Side-chain replacements in a minibinder against a bacterial DUF4062 domain-containing protein

The starting design is a helical minibinder of 79 residues that lays its second and third helices against a bacterial DUF4062 domain-containing protein.

Target sequence: MQRVKLFKGLETEVEALEQQINVWVESEGAKIIQVTGNIATQSYNPAAKSGSSLQSNVAAASDVLIVVLYEKG

Starting design: SEEEADRTIAAIIRDFRDELAQISPQDARAVKAFLRLAVRIVAKANLTPEERARNIDNVRDQFAQRLQVARERYRRANQ

Backbone model:
Amino acid sequence: MQRVKLFKGLETEVEALEQQINVWVESEGAKIIQVTGNIATQSYNPAAKSGSSLQSNVAAASDVLIVVLYEKG
Amino acid sequence: SEEEADRTIAAIIRDFRDELAQISPQDARAVKAFLRLAVRIVAKANLTPEERARNIDNVRDQFAQRLQVARERYRRANQ
Repeated sequence: MQRVKLFKGLETEVEALEQQINVWVESEGAKIIQVTGNIATQSYNPAAKSGSSLQSNVAAASDVLIVVLYEKG
Repeated sequence: SEEEADRTIAAIIRDFRDELAQISPQDARAVKAFLRLAVRIVAKANLTPEERARNIDNVRDQFAQRLQVARERYRRANQ
């Protein structure tokens, strides 16, 4: 029976996200069938803060979604 | 292997260099992060060579699709 697992993280924290996935695969005994994914893009709006400071102009990180189709091994 | 996965990632990024230059830096990092995670997961999975090749082709297609969506958003934001 095919199952789906979702992982979500920031594009700046890819290594941590990979470790979460690897730990899950090991503990579940998953046989991976397919890996898919998406990104959640941010609307770029540099004028979003009118009384700007240096930190207020930093663009938000995008989310990365990984979808794993698998069978329990 | 990890080395083979890294070569695959680099080759795909090179193939889409022009398209990657046409999106925001944040989206470029995110789309590349998706690619790296997906290819590395496939490389570590217990798959036959045929299954691995099919999964890599699918990942490449998804990378291209996400890239096109990001290009259209960037184009609209810069009108």

On binder helix 2, Phe34, Leu37, Ile41 and Val42 cover a largely nonpolar surface formed by a target helix (Val14, Leu17, Ile21) and neighboring strands (Val35, Gly37, Ile66). Binder Arg29 forms a salt bridge with target Glu11, while binder Arg40 and Lys44 pair with target Glu18. From helix 3, Asn55, Gln62, Arg66 and Arg73 make hydrogen bonds along the target segment from Ile33 to Thr41.

All structures and binding outcomes here are predicted by computation, not measured. Each round makes one replacement in the parent, the best design up to that point, and is judged against it.

Round 1. Problem: Binder Ala33 rests against Glu11 in a target loop. What does p.Ala33Tyr do? Solution: The variant is expected to be a weaker binder, and the parent stays. It cannot be placed reliably on the target, perhaps because an aromatic ring needs more room than this site offers.

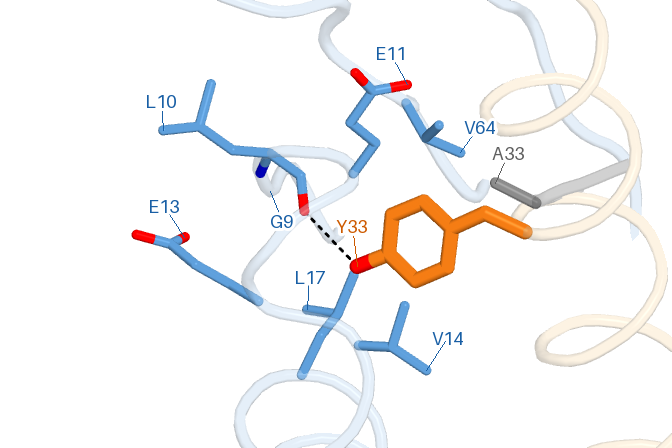
The p.Ala33Tyr site near target Glu11 and Val14, with the old side chain gray, the new one orange and target residues blue. Each close-up shows one of several predicted models, with close polar atoms joined by dashes; the description keeps to bonds found in a majority of the models.

Round 2. Problem: Binder Ala38 only grazes target Val35. How does p.Ala38Met fare? Solution: It is predicted to bind more tightly and becomes the parent. Met38 reaches target Val35, Thr36 and Ile66, probably filling space that alanine leaves empty. Nearby, target Ile39 exchanges binder Ala30 and Val31 for Phe34 and Arg66, binder Phe34 gains target Asn38, and binder Arg29 loses its salt bridge.

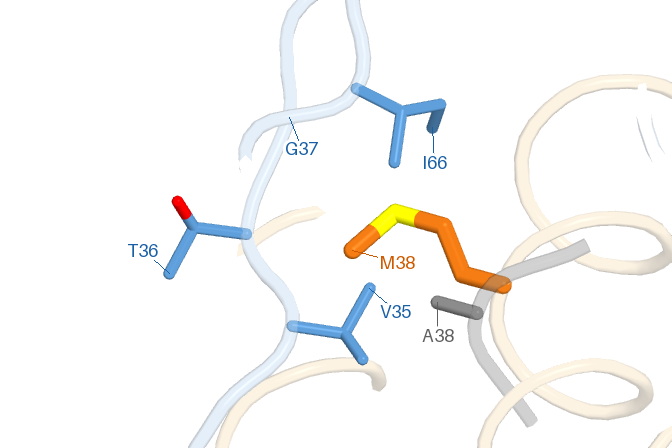
The p.Ala38Met replacement beside target Val35, Thr36, Gly37 and Ile66.

Round 3. Problem: In this parent, binder Ile41 touches target Ile21. Does p.Ile41Leu, a swap between isomers, matter? Solution: It comes out far behind in the prediction. Leu41 touches target Ile21 and Val35, while binder Arg66 stops packing against target Asn38. These contacts hardly explain so large a drop, though isoleucine's branching may fit the site better.

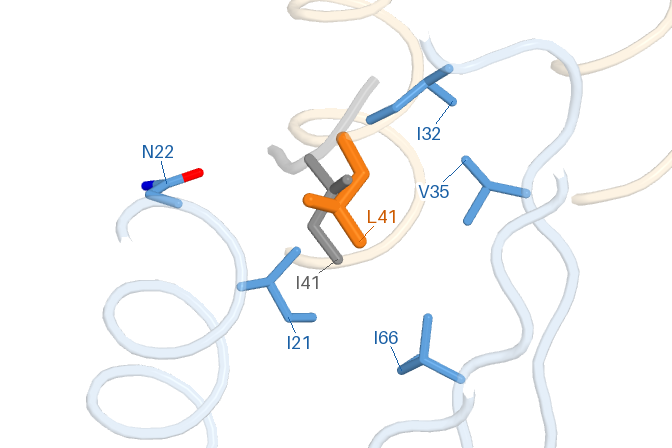
The p.Ile41Leu replacement among target Ile21, Ile32 and Val35.

Round 4. Problem: With p.Ile41Met, a flexible, unbranched chain replaces the isoleucine facing target Ile21. What follows? Solution: Much weaker binding is predicted, so Ile41 stays. No dependable arrangement of the complex emerges. Together with the leucine result, this suggests that shape matters here as well as hydrophobicity.

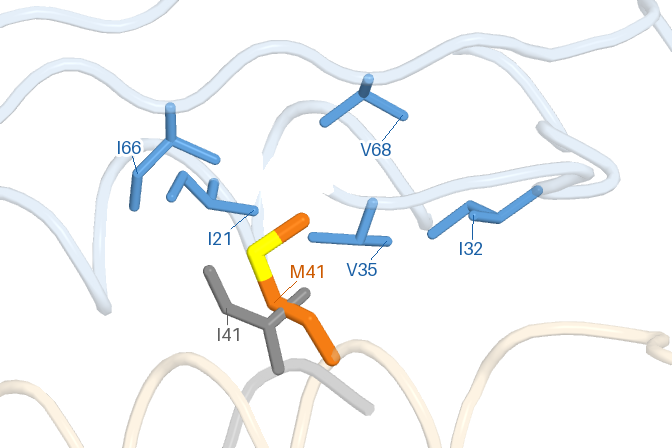
Target Ile21, Val35 and Ile66 around p.Ile41Met.

Round 5. Problem: Binder Ala30 lies against target Glu11. What is the effect of p.Ala30Leu? Solution: The replacement is predicted to be very harmful. Leu30 keeps target Glu11 and adds Ile39, but binder Met38 loses target Ile66. The extra bulk may nudge helix 2 out of its preferred seat.

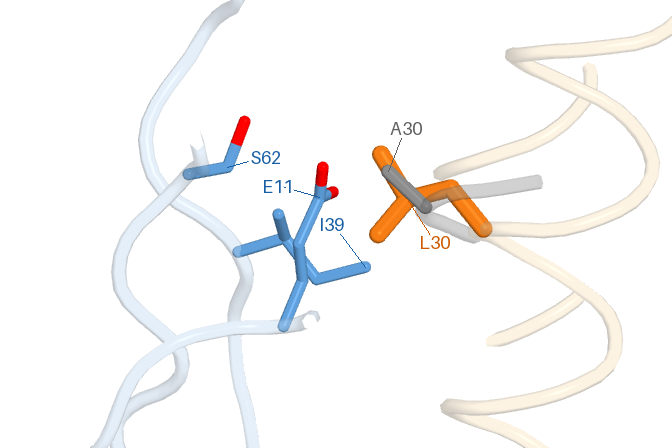
The p.Ala30Leu replacement with target Glu11, Ile39 and Ser62.

Round 6. Problem: Binder Arg66, on helix 3, hydrogen-bonds to target Asn38 and lies against both Asn38 and Ile39. How does p.Arg66Phe compare? Solution: It comes out about level in the prediction, and the parent is kept. The ring retains both neighbors without the hydrogen bond, which suggests that the bond is dispensable.

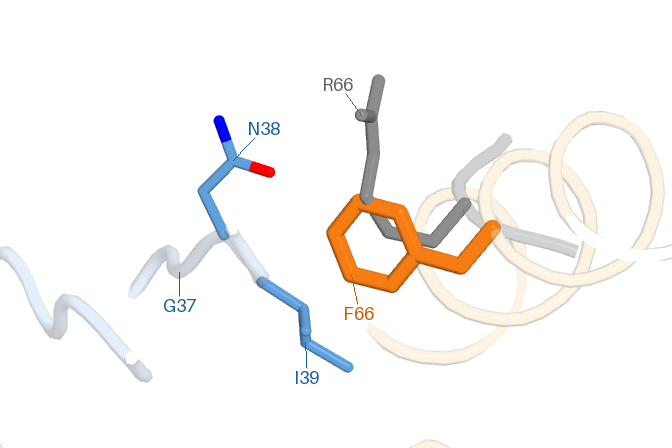
The p.Arg66Phe replacement beside target Gly37, Asn38 and Ile39.

Round 7. Problem: What happens when p.Arg66Met replaces the same arginine, next to target Asn38 and Ile39, with a flexible nonpolar chain? Solution: Predicted binding is essentially unchanged, and the replacement is not adopted. Met66 touches only target Asn38, so neither the charge nor the Ile39 contact seems essential at this position.

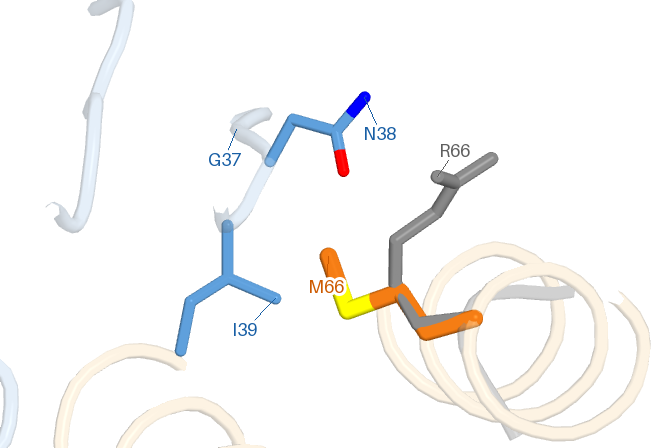
Target Gly37, Asn38 and Ile39 around p.Arg66Met.

Round 8. Problem: The replacement p.Arg66Gln offers target Asn38 and Ile39 a neutral amide in place of arginine. Where does it rank? Solution: It is predicted to be harmless but no improvement, so Arg66 remains. Gln66 hydrogen-bonds to target Asn38 and leans on Ile39. The site apparently accepts quite different chemistries.

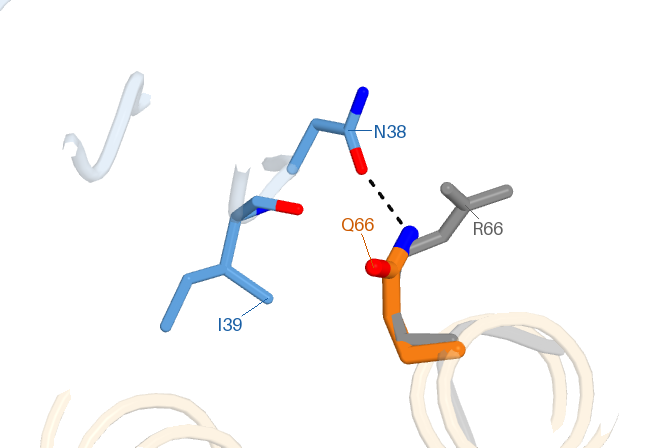
The p.Arg66Gln replacement next to target Asn38 and Ile39.

Round 9. Problem: Binder Arg40 lies along target Glu18 and forms a salt bridge with it. What does p.Arg40Tyr do? Solution: A far weaker binder is expected, and its position on the target is uncertain. Tyrosine both removes the charge and introduces a rigid ring, and this round alone cannot separate those effects.

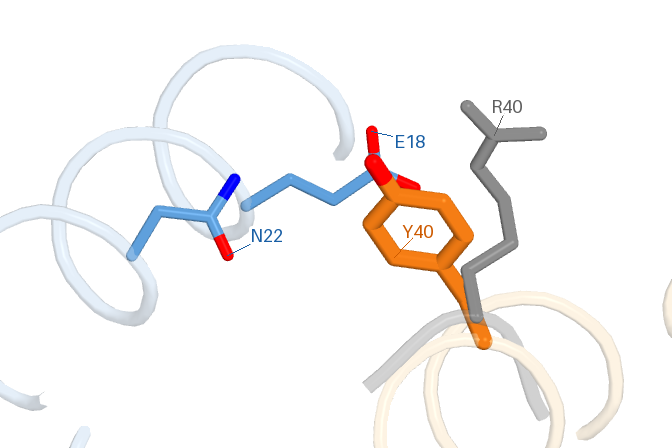
The p.Arg40Tyr replacement with target Glu18 and Asn22.

Round 10. Problem: Binder Leu37 sits among target Val14, Leu17, Glu18 and Ile66. How does p.Leu37Lys fare? Solution: It is predicted to bind much more weakly, with no trustworthy bound geometry. Burying a charge among nonpolar side chains probably costs more than any pairing with target Glu18 could repay.

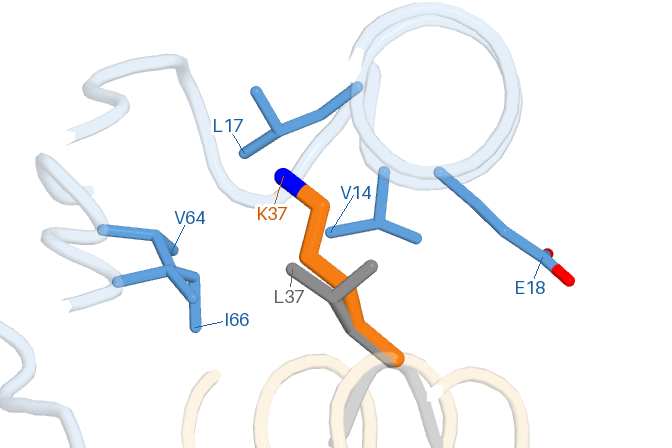
The p.Leu37Lys variant laid onto the parent's pose, with target Val14, Leu17, Glu18 and Ile66.

Round 11. Problem: The replacement p.Ala30Ile puts a beta-branched residue where alanine meets target Glu11. What is the result? Solution: In the prediction it falls far behind the parent. Ile30 touches target Glu11 and Ile39, but binder Ala33, Met38 and Arg66 lose their packing against target Val14, Ile66 and Asn38, respectively. A local gain seems to disturb the wider fit.

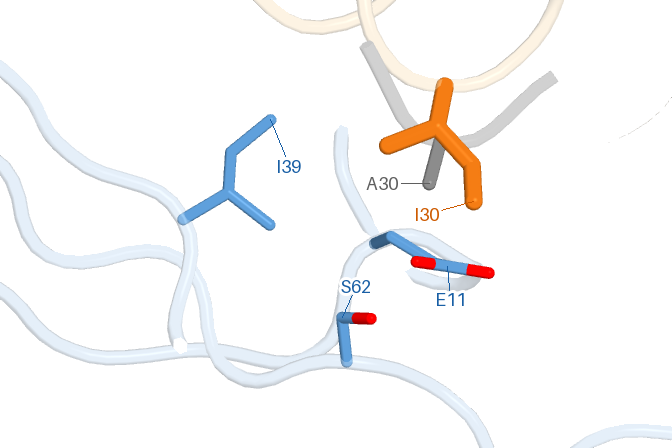
Target Glu11, Ile39 and Ser62 around p.Ala30Ile.

Round 12. Problem: In the current parent, binder Ala33 contacts target Val14. What comes of p.Ala33Trp? Solution: The prediction marks it as very harmful and leaves the binding mode unresolved. As with tyrosine, a large ring probably cannot fit where the helix runs close to the target.

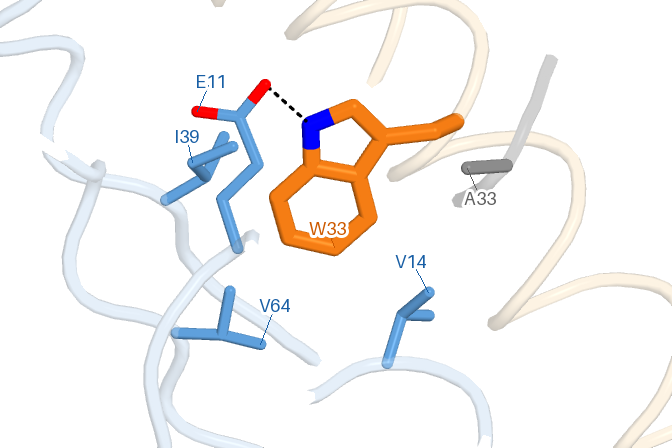
The p.Ala33Trp replacement among target Glu11, Val14, Ile39 and Val64.

Round 13. Problem: How does p.Ala30Met, with an unbranched chain replacing the alanine beside target Glu11, compare with the parent? Solution: It is expected to be a weaker binder, so Ala30 stays. Met30 reaches target Glu11 and Ile39, while binder Arg66 loses its packing against target Asn38. Flexibility may explain why the penalty is smaller than for leucine or isoleucine.

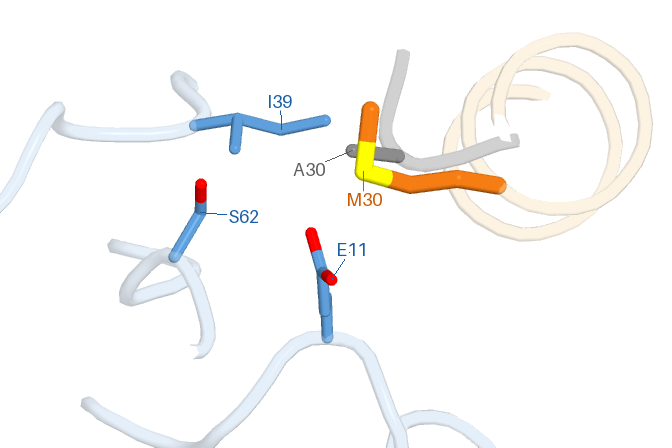
The p.Ala30Met replacement near target Glu11, Ile39 and Ser62.

Round 14. Problem: Binder Val31 makes only glancing contact with target Ile39. What does p.Val31Leu bring? Solution: It comes out ahead in the prediction and joins Met38 in the new parent. Leu31 reaches target Thr41, and binder Phe34 gains target Val64. Leucine's longer reach and greater preference for helices could both contribute.

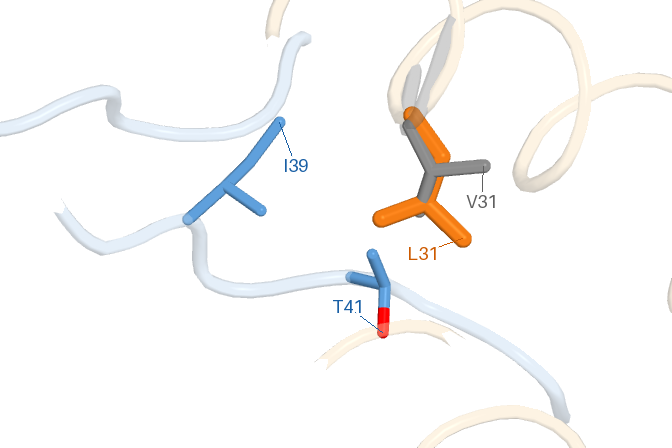
The p.Val31Leu replacement beside target Ile39 and Thr41.

Round 15. Problem: Binder Met38 now covers target Val35, Thr36, Gly37 and Ile66. What follows from p.Met38Asp? Solution: Far weaker binding is predicted, and Met38 is retained. The variant finds no convincing placement. A short, charged aspartate would probably leave the space unfilled and shed its water without finding a compensating partner.

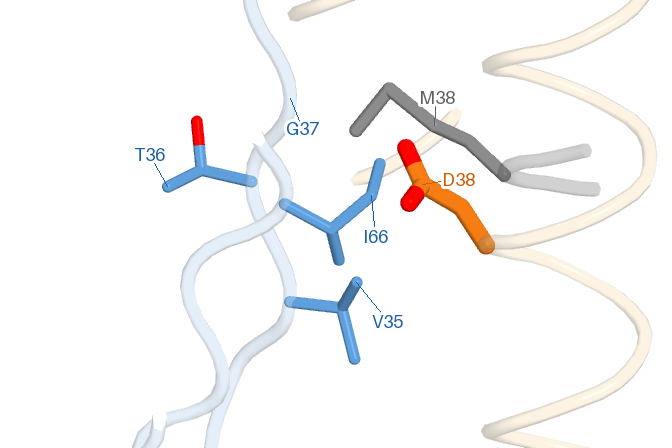
Target Val35, Thr36, Gly37 and Ile66 around p.Met38Asp.

Round 16. Problem: The replacement p.Arg40Asn exchanges the arginine that pairs with target Glu18 for a small amide. How does it fare? Solution: Binding is predicted to be about the same, and the parent stands. Asn40 touches and hydrogen-bonds to target Glu18, while binder Ala33 loses a contact with target Glu11. The charge therefore looks optional, and tyrosine's penalty more likely involves its shape or a poor polar match.

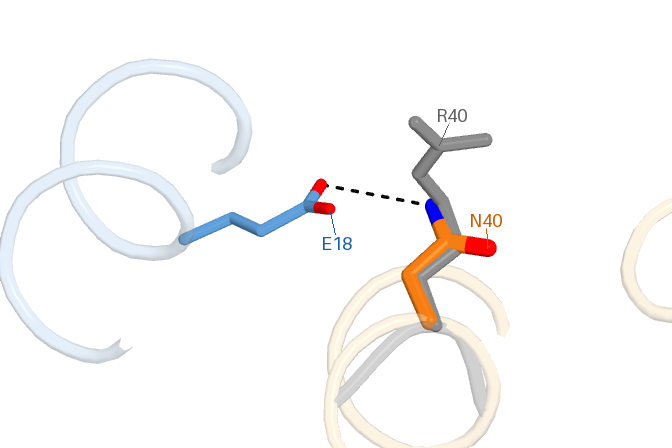
The p.Arg40Asn replacement facing target Glu18.

Round 17. Problem: Binder Ala70, on helix 3, just brushes target Thr41. What does p.Ala70His change? Solution: The prediction is roughly a tie, so Ala70 stays. His70 settles against target Thr41, but binder Leu31 loses that contact, and binder Asp27 loses a hydrogen bond to the backbone of target Gln42. The gain and losses may cancel.

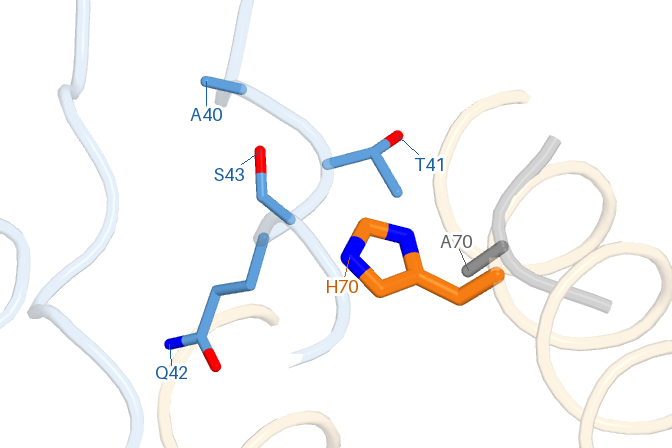
The p.Ala70His replacement with target Ala40, Thr41, Gln42 and Ser43.

Round 18. Problem: Binder Phe34 lies over target Gly37, Asn38, Ile39 and Val64. What is the effect of p.Phe34Leu? Solution: It is predicted to be helpful and is carried forward. Leu34 keeps these partners except Val64. Binder Leu47 gains target Lys31, and binder Arg66 gains a hydrogen bond to the target Gly37 backbone. Binder Asp27 and Leu31 leave target Thr41, and Asp27 also releases target Gln42. The smaller side chain may let the binder settle differently along the strands.

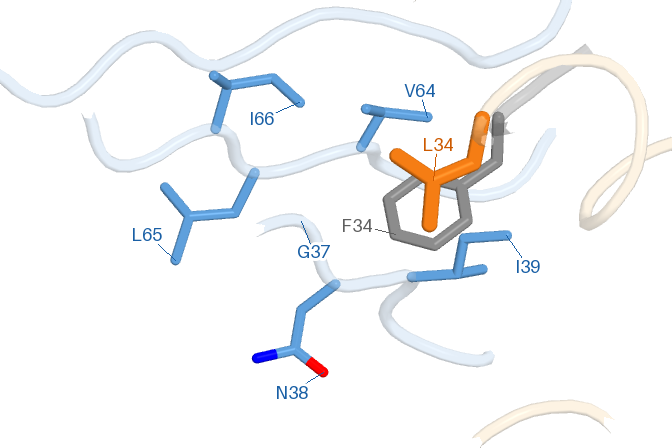
The p.Phe34Leu replacement over target Gly37, Asn38, Ile39 and Val64.

The best design of the series combines p.Val31Leu, p.Phe34Leu and p.Ala38Met. It is expected to be a much stronger binder than the starting design, and its interface is modelled with confidence.

Final design: SEEEADRTIAAIIRDFRDELAQISPQDARALKALLRLMVRIVAKANLTPEERARNIDNVRDQFAQRLQVARERYRRANQ

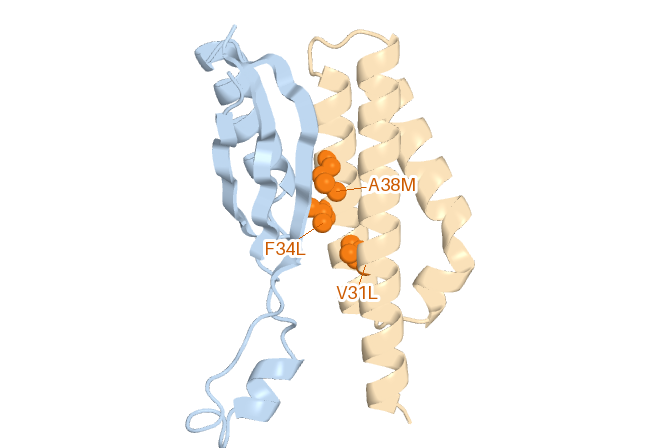
The whole final complex, with the target pale blue, the binder pale orange and the side chains that differ from the start as orange spheres.

The predictions favor a nonpolar center on binder helix 2. Leu37 sits against target Val14, Leu17 and Ile66, Met38 spans target Val35 to Gly37, and Ile41 meets target Ile21. Leucine is preferred to phenylalanine at binder position 34, over target Gly37 to Ile39. It is also preferred to valine at position 31, although its contact with target Thr41 does not persist in the final model.

Polar contacts border this center. Binder Asn55, Gln62 and Arg66 hydrogen-bond to the target's strand backbone, and binder Asn46 and Glu51 engage target Lys31. Of these, only position 66 is varied, and it accepts phenylalanine, methionine or glutamine. At binder position 40, either arginine or asparagine serves as a partner for target Glu18.

The predictions disfavor charge in the center (lysine at binder position 37, aspartate at 38), leucine or methionine at 41, tyrosine at 40, and bulky replacements for the alanines at 30 and 33. What they favor is a helix that stays small near target Glu11 and Val14, fills the space over the strands with well-fitted nonpolar side chains, and keeps polar partners at the edges.